# Nanobody mutations at the surface of a bacterial DUF5619 protein

This site on a bacterial DUF5619 domain-containing protein posed a problem of mixed chemistry. Its strands presented nonpolar side chains, while the neighboring helices carried charged and hydroxyl-bearing ones. A binder had to cover the greasy surface without stripping water from polar groups and leaving them unpaired.

Target sequence: MTGCRCSIKECLNNPIELKIDDKDLDFASIKQLADKKAKEIASHPMLLAWYNGKTGDFVPKAECGSGPKPGWIVYAETRGGDIVIDINEERYVFIYKSIS

Starting nanobody sequence: EVQLVESGGGLVQPGGSLRLSCAASGFTSDDYDMYWVRQAPGKGLEWVATIASIDGNTYYVDSVKGRFTISRDNAKKSLYLQMNSLRAEDTAVYYCARDKRGAYYDSDFYAFMPYRGQGTLVTVSS

This is the structural model for those sequences.
Amino acid sequence: MTGCRCSIKECLNNPIELKIDDKDLDFASIKQLADKKAKEIASHPMLLAWYNGKTGDFVPKAECGSGPKPGWIVYAETRGGDIVIDINEERYVFIYKSIS
Amino acid sequence: EVQLVESGGGLVQPGGSLRLSCAASGFTSDDYDMYWVRQAPGKGLEWVATIASIDGNTYYVDSVKGRFTISRDNAKKSLYLQMNSLRAEDTAVYYCARDKRGAYYDSDFYAFMPYRGQGTLVTVSS
Repeated sequence: MTGCRCSIKECLNNPIELKIDDKDLDFASIKQLADKKAKEIASHPMLLAWYNGKTGDFVPKAECGSGPKPGWIVYAETRGGDIVIDINEERYVFIYKSIS
Repeated sequence: EVQLVESGGGLVQPGGSLRLSCAASGFTSDDYDMYWVRQAPGKGLEWVATIASIDGNTYYVDSVKGRFTISRDNAKKSLYLQMNSLRAEDTAVYYCARDKRGAYYDSDFYAFMPYRGQGTLVTVSS
């Protein structure tokens, strides 16, 4: 839809960029690697949103607002999503909140 | 219409256990993050536990880790909080709450928890 206009790269705030060889890895394995990286940063990271660039899938299917960012990014940001794991140049993105 | 009804509170001695229930209706409960929050006398709301819709993982405030367990039963449309090793400082009204799905809300905690029940009182007293 037309309410979300920035590229994922432009919309990510301070992403932690990883390059991994995902040739033989399914999405579940990629998520486990992202979870592991998030746990290095926070003791109890809560996953708020993800994007799969191979399929175009993303969760949650949040409504886009009036701004340019994809709804799943804004959803995570407004809930405190400050841990952004960007794998293989936006092929996979995971956004977590620190739980204190 | 979304409705959340808590039950299972009561008077319990320190070290005791209680299981709180939350009956949910008007939505598909596994599509939303669900929360337990509590309000001690004269205090503000404190987040206690979350079960995340995205992956089913659970999260707890530090003061209850290892003692409380959040769970849900999607077939019964119910959310639970098993509370063990209760302490006097756990005394509070406990509410279950549901995330308000949307991308552009101004407030953090309040914006995504407009749906909560009337609460159930837990009193931990020696």

All structures and outcomes here were computed, and none was checked by experiment. Residues are numbered sequentially along each chain, not by an antibody scheme.

In the starting model, the nanobody's second complementarity-determining region (CDR2) lay against the target's strands, and CDR3 reached toward target Tyr75 and Arg79. Each trial introduced mutations into the reference, meaning the best nanobody so far, which was initially the starting design.

## Trial 1. Tyr59His and Tyr105Arg

Tyr59His with Tyr105Arg gave a predicted loss. In the reference, Tyr59 of CDR2 rested against target Met46 and Ile99, and Tyr105 of CDR3 grazed target Thr78. The variant could not be placed reliably, leaving its contacts unknown. The smaller, more polar histidine may have covered the nonpolar pair less well. Neither mutation was kept.

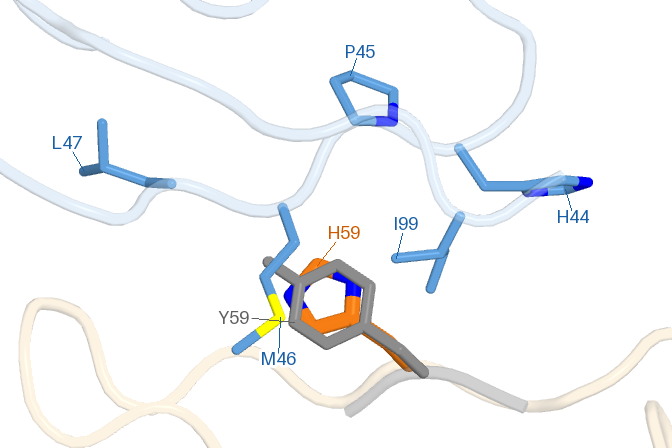
Tyr59His, with the old side chain in gray, the new one in orange, and target residues including Met46 and Ile99 in blue. In every panel, a dashed line is a polar contact in that particular model; the text goes by what most predictions agree on, which may be fewer bonds.

## Trial 2. Ile54Met and Gly102Met

Ile54Met and Gly102Met together were expected to hurt and were dropped. Ile54 of CDR2 had nestled among target Leu47, Ala49, Trp50 and Val59, while Gly102 of CDR3 formed a backbone hydrogen bond to target Arg79. No dependable complex emerged. Methionine is nonpolar but longer and more flexible than isoleucine, so it may have fitted that cluster poorly.

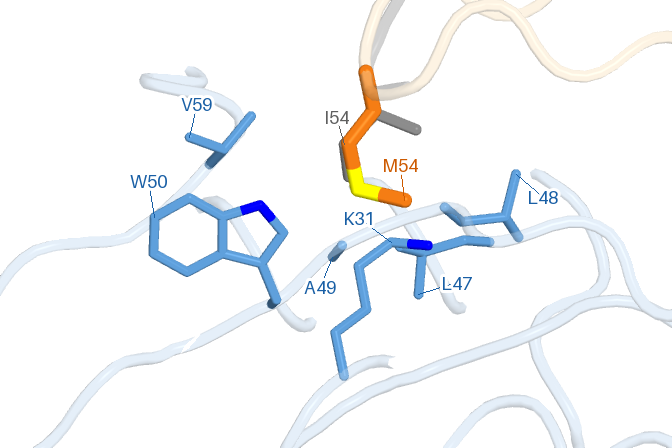
Ile54Met overlaid on the reference pose, near target Leu47, Ala49, Trp50 and Val59.

## Trial 3. Asp55Tyr and Phe112Asp

Pairing Asp55Tyr with Phe112Asp brought a predicted loss, and the reference stood. Asp55 of CDR2 had formed a salt bridge with target Lys31, and Phe112 of CDR3 had lain against target Arg79. The variant's position was uncertain, but neutral tyrosine could not preserve the ion pair. Aspartate, although opposite in charge to arginine, offered much less packing surface than phenylalanine.

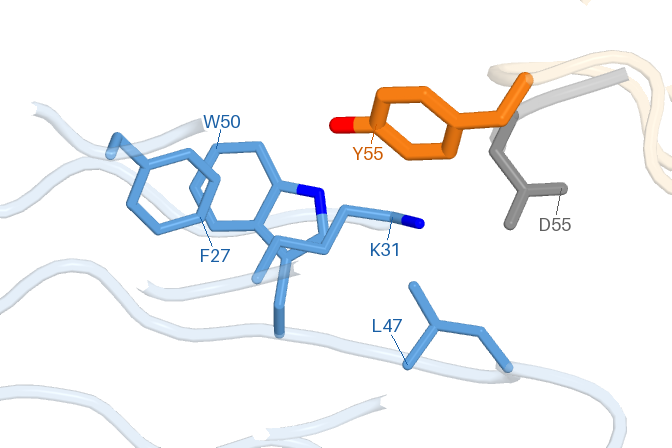
Asp55Tyr overlaid on the reference pose, near target Phe27, Lys31, Leu47 and Trp50.

## Trial 4. Tyr104Phe and Tyr105Trp

The CDR3 mutations Tyr104Phe and Tyr105Trp were expected to hurt and were not retained. Tyr104 had leaned on target Gly65, whereas Tyr105 only brushed target Thr78. Both replacements remained aromatic, yet no clear binding arrangement was found. These sparse contacts did not explain the result.

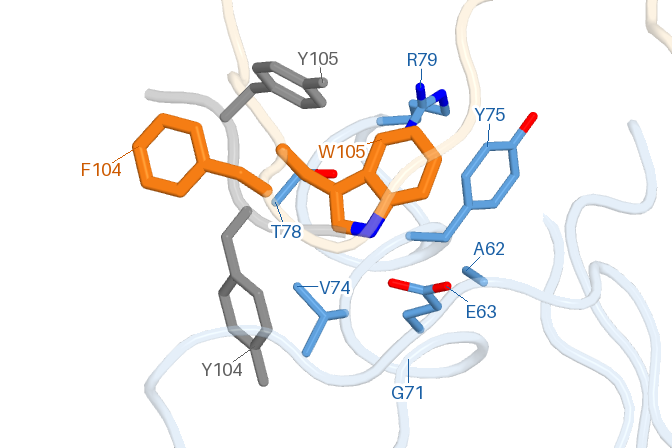
Tyr104Phe and Tyr105Trp, with target residues including Glu63, Val74, Tyr75 and Thr78.

## Trial 5. Ile54Asp and Phe112Ser

Ile54Asp plus Phe112Ser produced a predicted loss and was set aside. The original residues had met the target's cluster around Trp50 and its Arg79, respectively; the new contacts were unresolved. Burying a carboxylate among nonpolar groups is generally costly, and serine could cover little of the arginine, so either mutation may have contributed.

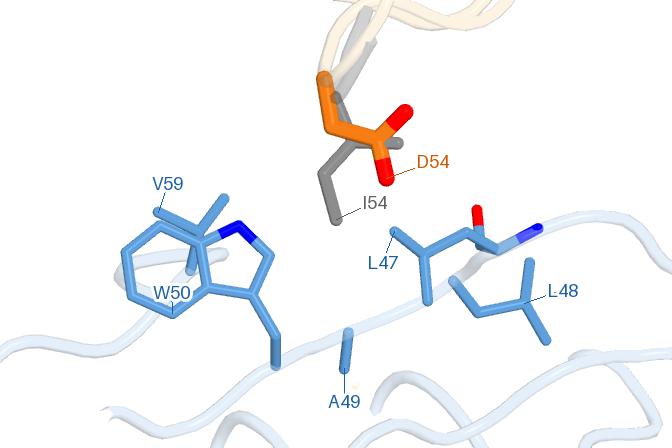
Ile54Asp superposed on the reference pose, beside target Leu47, Ala49, Trp50 and Val59.

## Trial 6. Ile54Leu and Tyr59Phe

For Ile54Leu with Tyr59Phe, the outcome was a predicted loss, leaving the reference unchanged. Both CDR2 positions had covered nonpolar target surface, the first around Trp50 and the second at Met46 and Ile99. The variant lacked a trustworthy pose despite these conservative changes. Leucine branches farther from the backbone than isoleucine, so shape may have mattered, but the two mutations were not separated.

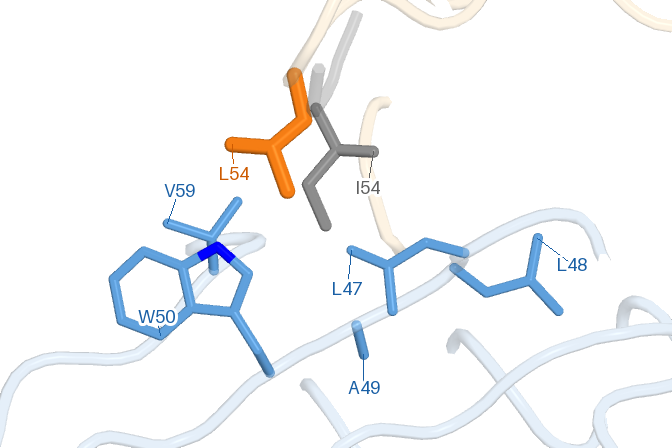
Ile54Leu superposed on the reference pose, with target Leu47, Ala49, Trp50 and Val59.

## Trial 7. Ala52Gln and Gly102Tyr

Introducing Ala52Gln and Gly102Tyr was expected to hurt, and neither went forward. Ala52 of CDR2 had sat at the edge of target Met46, and Gly102 had bonded through its backbone to target Arg79. Both mutations added bulk near the interface. Crowding was plausible, although the complex was too uncertain to show it.

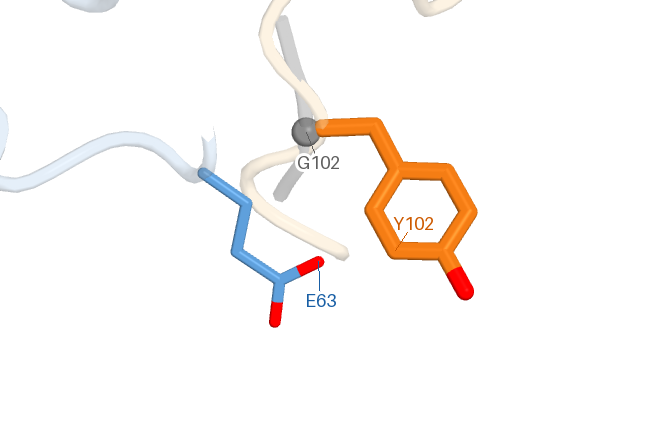
Gly102Tyr, shown with target Glu63.

## Trial 8. Asp33Gly, Thr50Ala and Asp99Leu

Asp33Gly, Thr50Ala and Asp99Leu led to a predicted loss and were discarded. Asp33 of CDR1 had lightly touched target Met46 and Tyr75, and Thr50 of CDR2 had pressed against that methionine. Asp99 of CDR3 had made a hydrogen bond to target Tyr75 and a salt bridge to target Arg79. No reliable geometry was obtained, but leucine's side chain could supply neither polar interaction, and the other mutations removed potential contact surface.

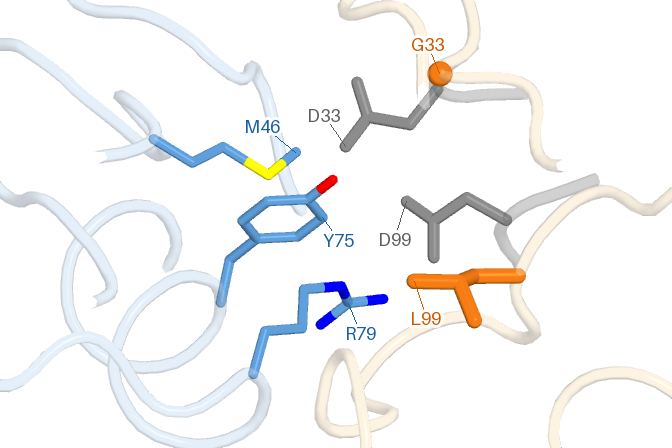
Asp99Leu and Asp33Gly overlaid on the reference pose, near target Met46, Tyr75 and Arg79.

## Trial 9. Tyr104Leu and Tyr105Ala

Tyr104Leu combined with Tyr105Ala was expected to hurt, so both tyrosines stayed. The mutations replaced the rings near target Gly65 and Thr78 with smaller aliphatic groups, whose placement remained undetermined. An effect on the conformation of CDR3 was possible, but the contacts gave no clear cause.

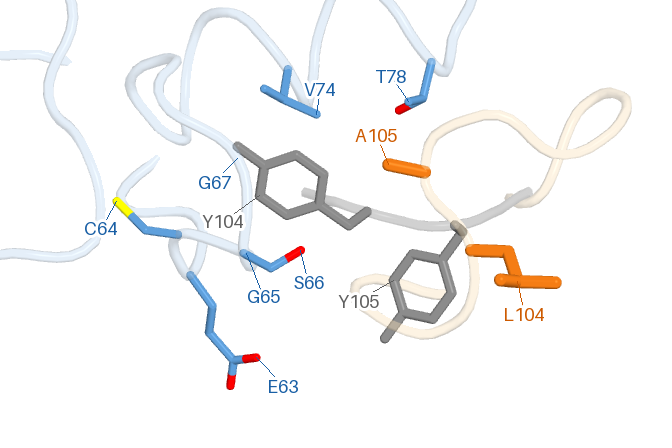
Tyr104Leu and Tyr105Ala laid onto the reference pose, near target Gly65, Val74 and Thr78.

## Trial 10. Ser29Phe and Phe112Tyr

Ser29Phe and Phe112Tyr yielded a predicted loss and were not adopted. Ser29 of CDR1 had no persistent target contact, while Phe112 adjoined target Arg79. The variant did not settle into a credible pose. An exposed ring at position 29 or the added hydroxyl at 112 might have been unfavorable.

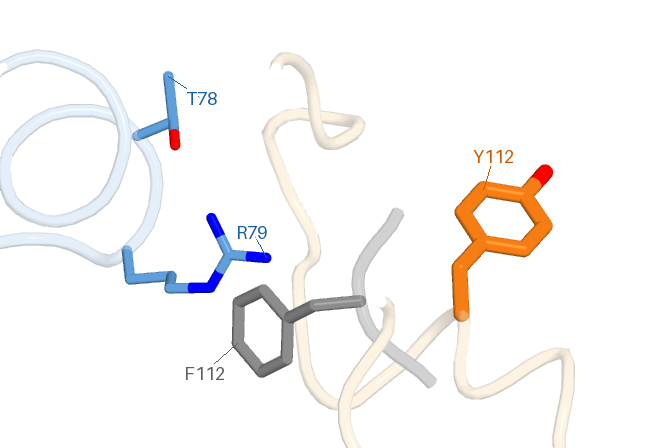
Phe112Tyr laid onto the reference pose, beside target Thr78 and Arg79.

## Trial 11. Tyr59Trp, Lys100Trp and Ala103Phe

Together, Tyr59Trp, Lys100Trp and Ala103Phe were expected to hurt, and the reference was retained. Tyr59 had covered target Met46 and Ile99. In CDR3, Lys100 had made a backbone hydrogen bond to target Arg79, and Ala103 had fitted against target Gly71 and Val74. The new rings could not be located with confidence. Alanine allows a close approach to a helix, which phenylalanine may have obstructed.

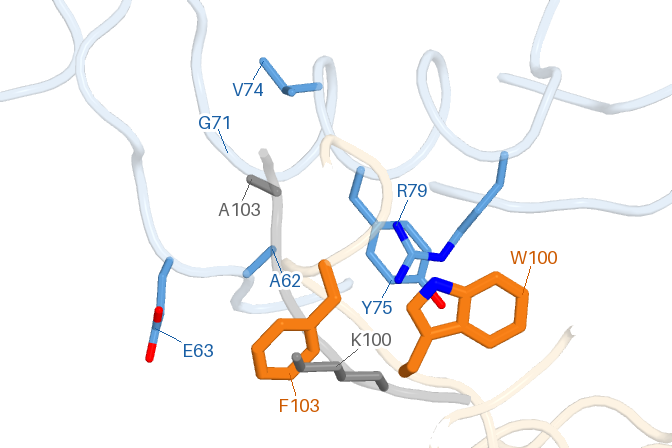
Ala103Phe and Lys100Trp overlaid on the reference pose, near target Gly71, Val74, Tyr75 and Arg79.

## Trial 12. Tyr104Phe, Tyr105Phe and Phe112Leu

Tyr104Phe, Tyr105Phe and Phe112Leu amounted to a predicted loss, and the set was dropped. The original residues had lain near target Gly65, Thr78 and Arg79, respectively, and their replacements had no well-defined contacts. Neither tyrosine hydroxyl had shown a hydrogen bond to the target, so the cause remained unclear.

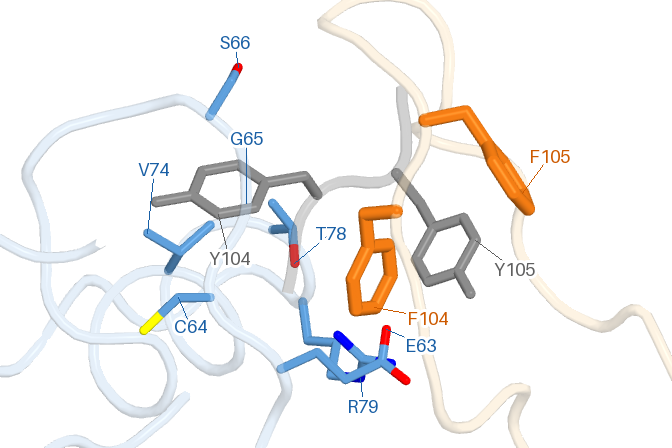
Tyr104Phe and Tyr105Phe superposed on the reference pose, near target Gly65, Val74, Thr78 and Arg79.

## Trial 13. Ile54Arg and Phe112Leu

Ile54Arg alongside Phe112Leu was expected to hurt and was not carried forward. Isoleucine had occupied the target's nonpolar cluster around Trp50, and phenylalanine had flanked target Arg79. The variant's orientation was unresolved, but a long, charged arginine was probably a poor match for the cluster.

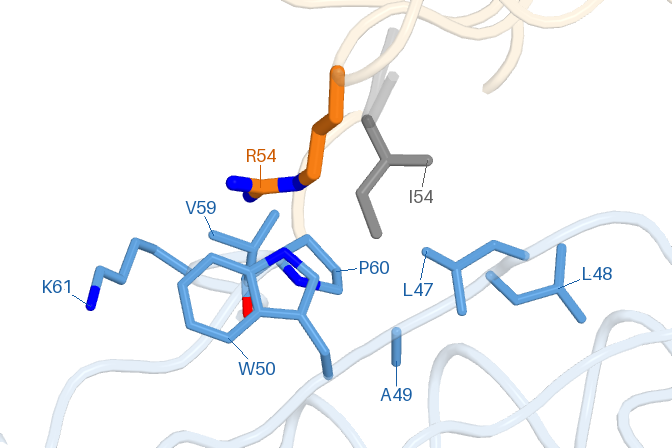
Ile54Arg laid onto the reference pose, near target Leu47, Trp50, Val59 and Lys61.

## Trial 14. Thr50Ile, Gly102Glu and Phe112Leu

Thr50Ile, Gly102Glu and Phe112Leu gave a predicted gain, and this variant became the reference. Each position kept its partner: Ile50 lay against target Met46, Glu102 preserved the backbone hydrogen bond to target Arg79, and Leu112 rested on the same arginine. Elsewhere, nanobody Asp33 gained a hydrogen bond to target Tyr75. Nanobody Lys65 stopped packing against target His44, and nanobody Lys100 lost its backbone bond to target Arg79.

Isoleucine plausibly suited methionine better than the polar threonine had. Glutamate may have added favorable charge near the arginine, although it formed no modelled salt bridge. Phe112Leu had also appeared in two unfavorable combinations, and no single mutation could be credited.

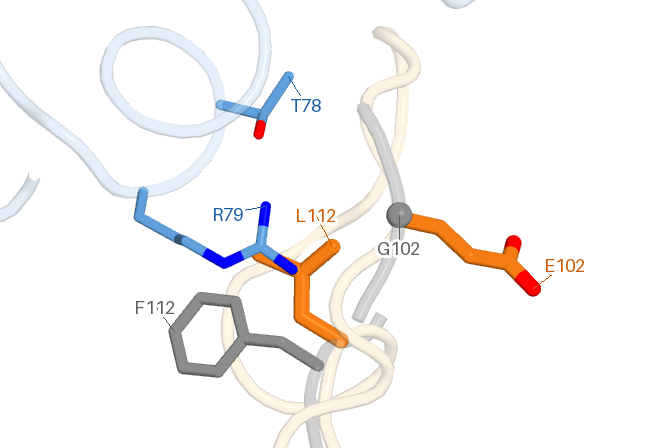
Gly102Glu and Phe112Leu, with target Thr78 and Arg79.

## Trial 15. Tyr59Phe and Tyr104Thr

Tyr59Phe with Tyr104Thr was expected to help, and both entered the reference. Phe59 kept the contacts with target Met46 and Ile99 and added target Pro45, suggesting that a ring without a hydroxyl suited this nonpolar patch. Tyr104 had by now only skimmed target Val74 and Thr78, and Thr104 did likewise.

Tyr59Phe had also accompanied Ile54Leu in trial 6. That cast suspicion on the leucine for the earlier predicted loss, although the partner mutation and background both differed.

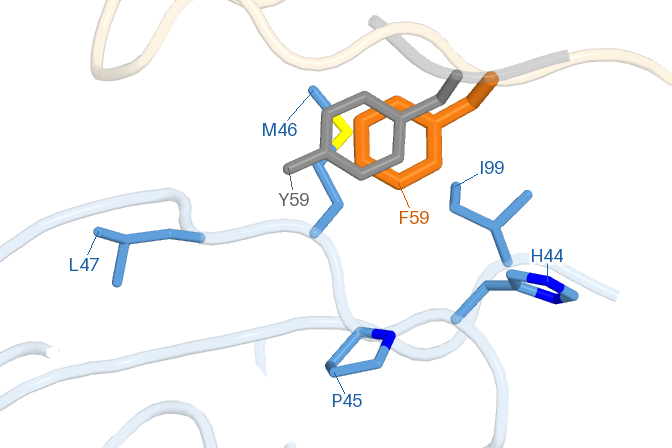
Tyr59Phe, with target residues including Pro45, Met46 and Ile99.

## Trial 16. Arg101Gly and Met113Leu

The CDR3 mutations Arg101Gly and Met113Leu brought a predicted gain and were kept. Arg101 had lain against target Pro60 and Tyr75, whereas Gly101 made only glancing contact with target Tyr75 and Arg79. Neither residue at position 113 touched the target consistently. The contacts therefore did not explain the gain. Glycine may have eased the loop's conformation or relieved repulsion by removing a positive charge near target Arg79.

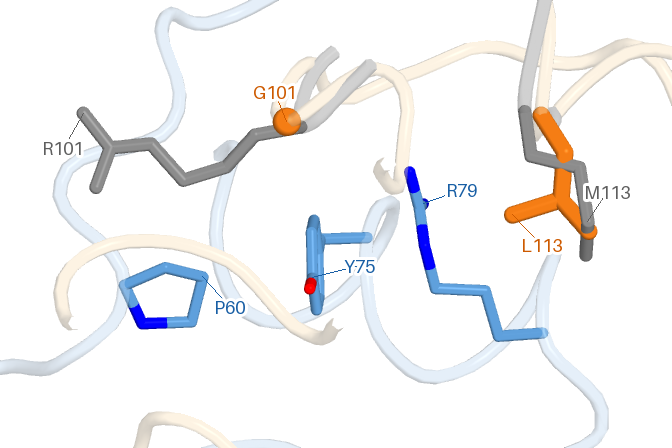
Arg101Gly and Met113Leu, with target Pro60, Tyr75 and Arg79.

## The resulting design

The best design overall came from trial 16 and carried Thr50Ile, Tyr59Phe, Arg101Gly, Gly102Glu, Tyr104Thr, Phe112Leu and Met113Leu. It represented a large predicted gain over the start, although confidence in its modelled interface was only moderate. In that model, nanobody Thr104 formed a backbone hydrogen bond to target Thr78, and nanobody Tyr105 rested on target Val74.

Final nanobody sequence: EVQLVESGGGLVQPGGSLRLSCAASGFTSDDYDMYWVRQAPGKGLEWVAIIASIDGNTFYVDSVKGRFTISRDNAKKSLYLQMNSLRAEDTAVYYCARDKGEATYDSDFYALLPYRGQGTLVTVSS

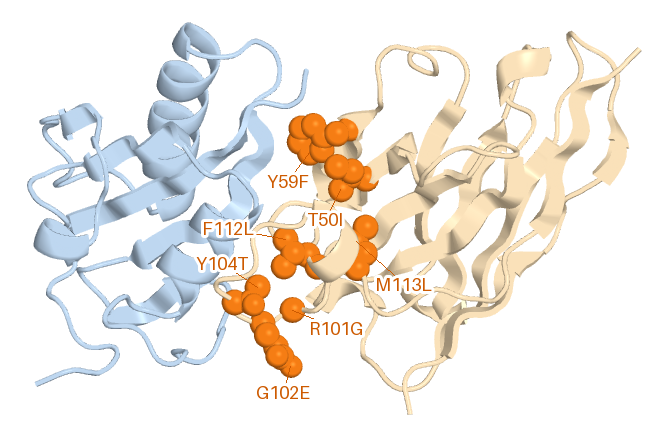
The whole final complex, with the target in pale blue, the nanobody in pale orange, and side chains that differ from the start as orange spheres.

## What the predictions favored

Over the target's strands, the predictions favored well-fitted nonpolar side chains. Nanobody Ile54 met target Leu47, Ala49, Trp50 and Val59, while nanobody Ile50, Phe59 and framework Trp47 together covered target Pro45, Met46 and Ile99. Acidic partners were retained for the target's basic residues, with nanobody Asp55 paired to Lys31 and Asp99 to Arg79.

Along the helix bearing target Arg79, the favored CDR3 placed a small Ala103 against target Gly71, Val74 and Tyr75. It engaged the arginine through a backbone hydrogen bond from Glu102 and packing from nonpolar Leu112, and it needed no large side chain at 101 or 104.

Because mutations always came in groups, the cautions were inferences. The predictions argued against replacing nanobody Ile54, even with similar residues, removing the acids at 55 and 99, making position 112 polar, or putting bulky side chains in place of the alanines at 52 and 103.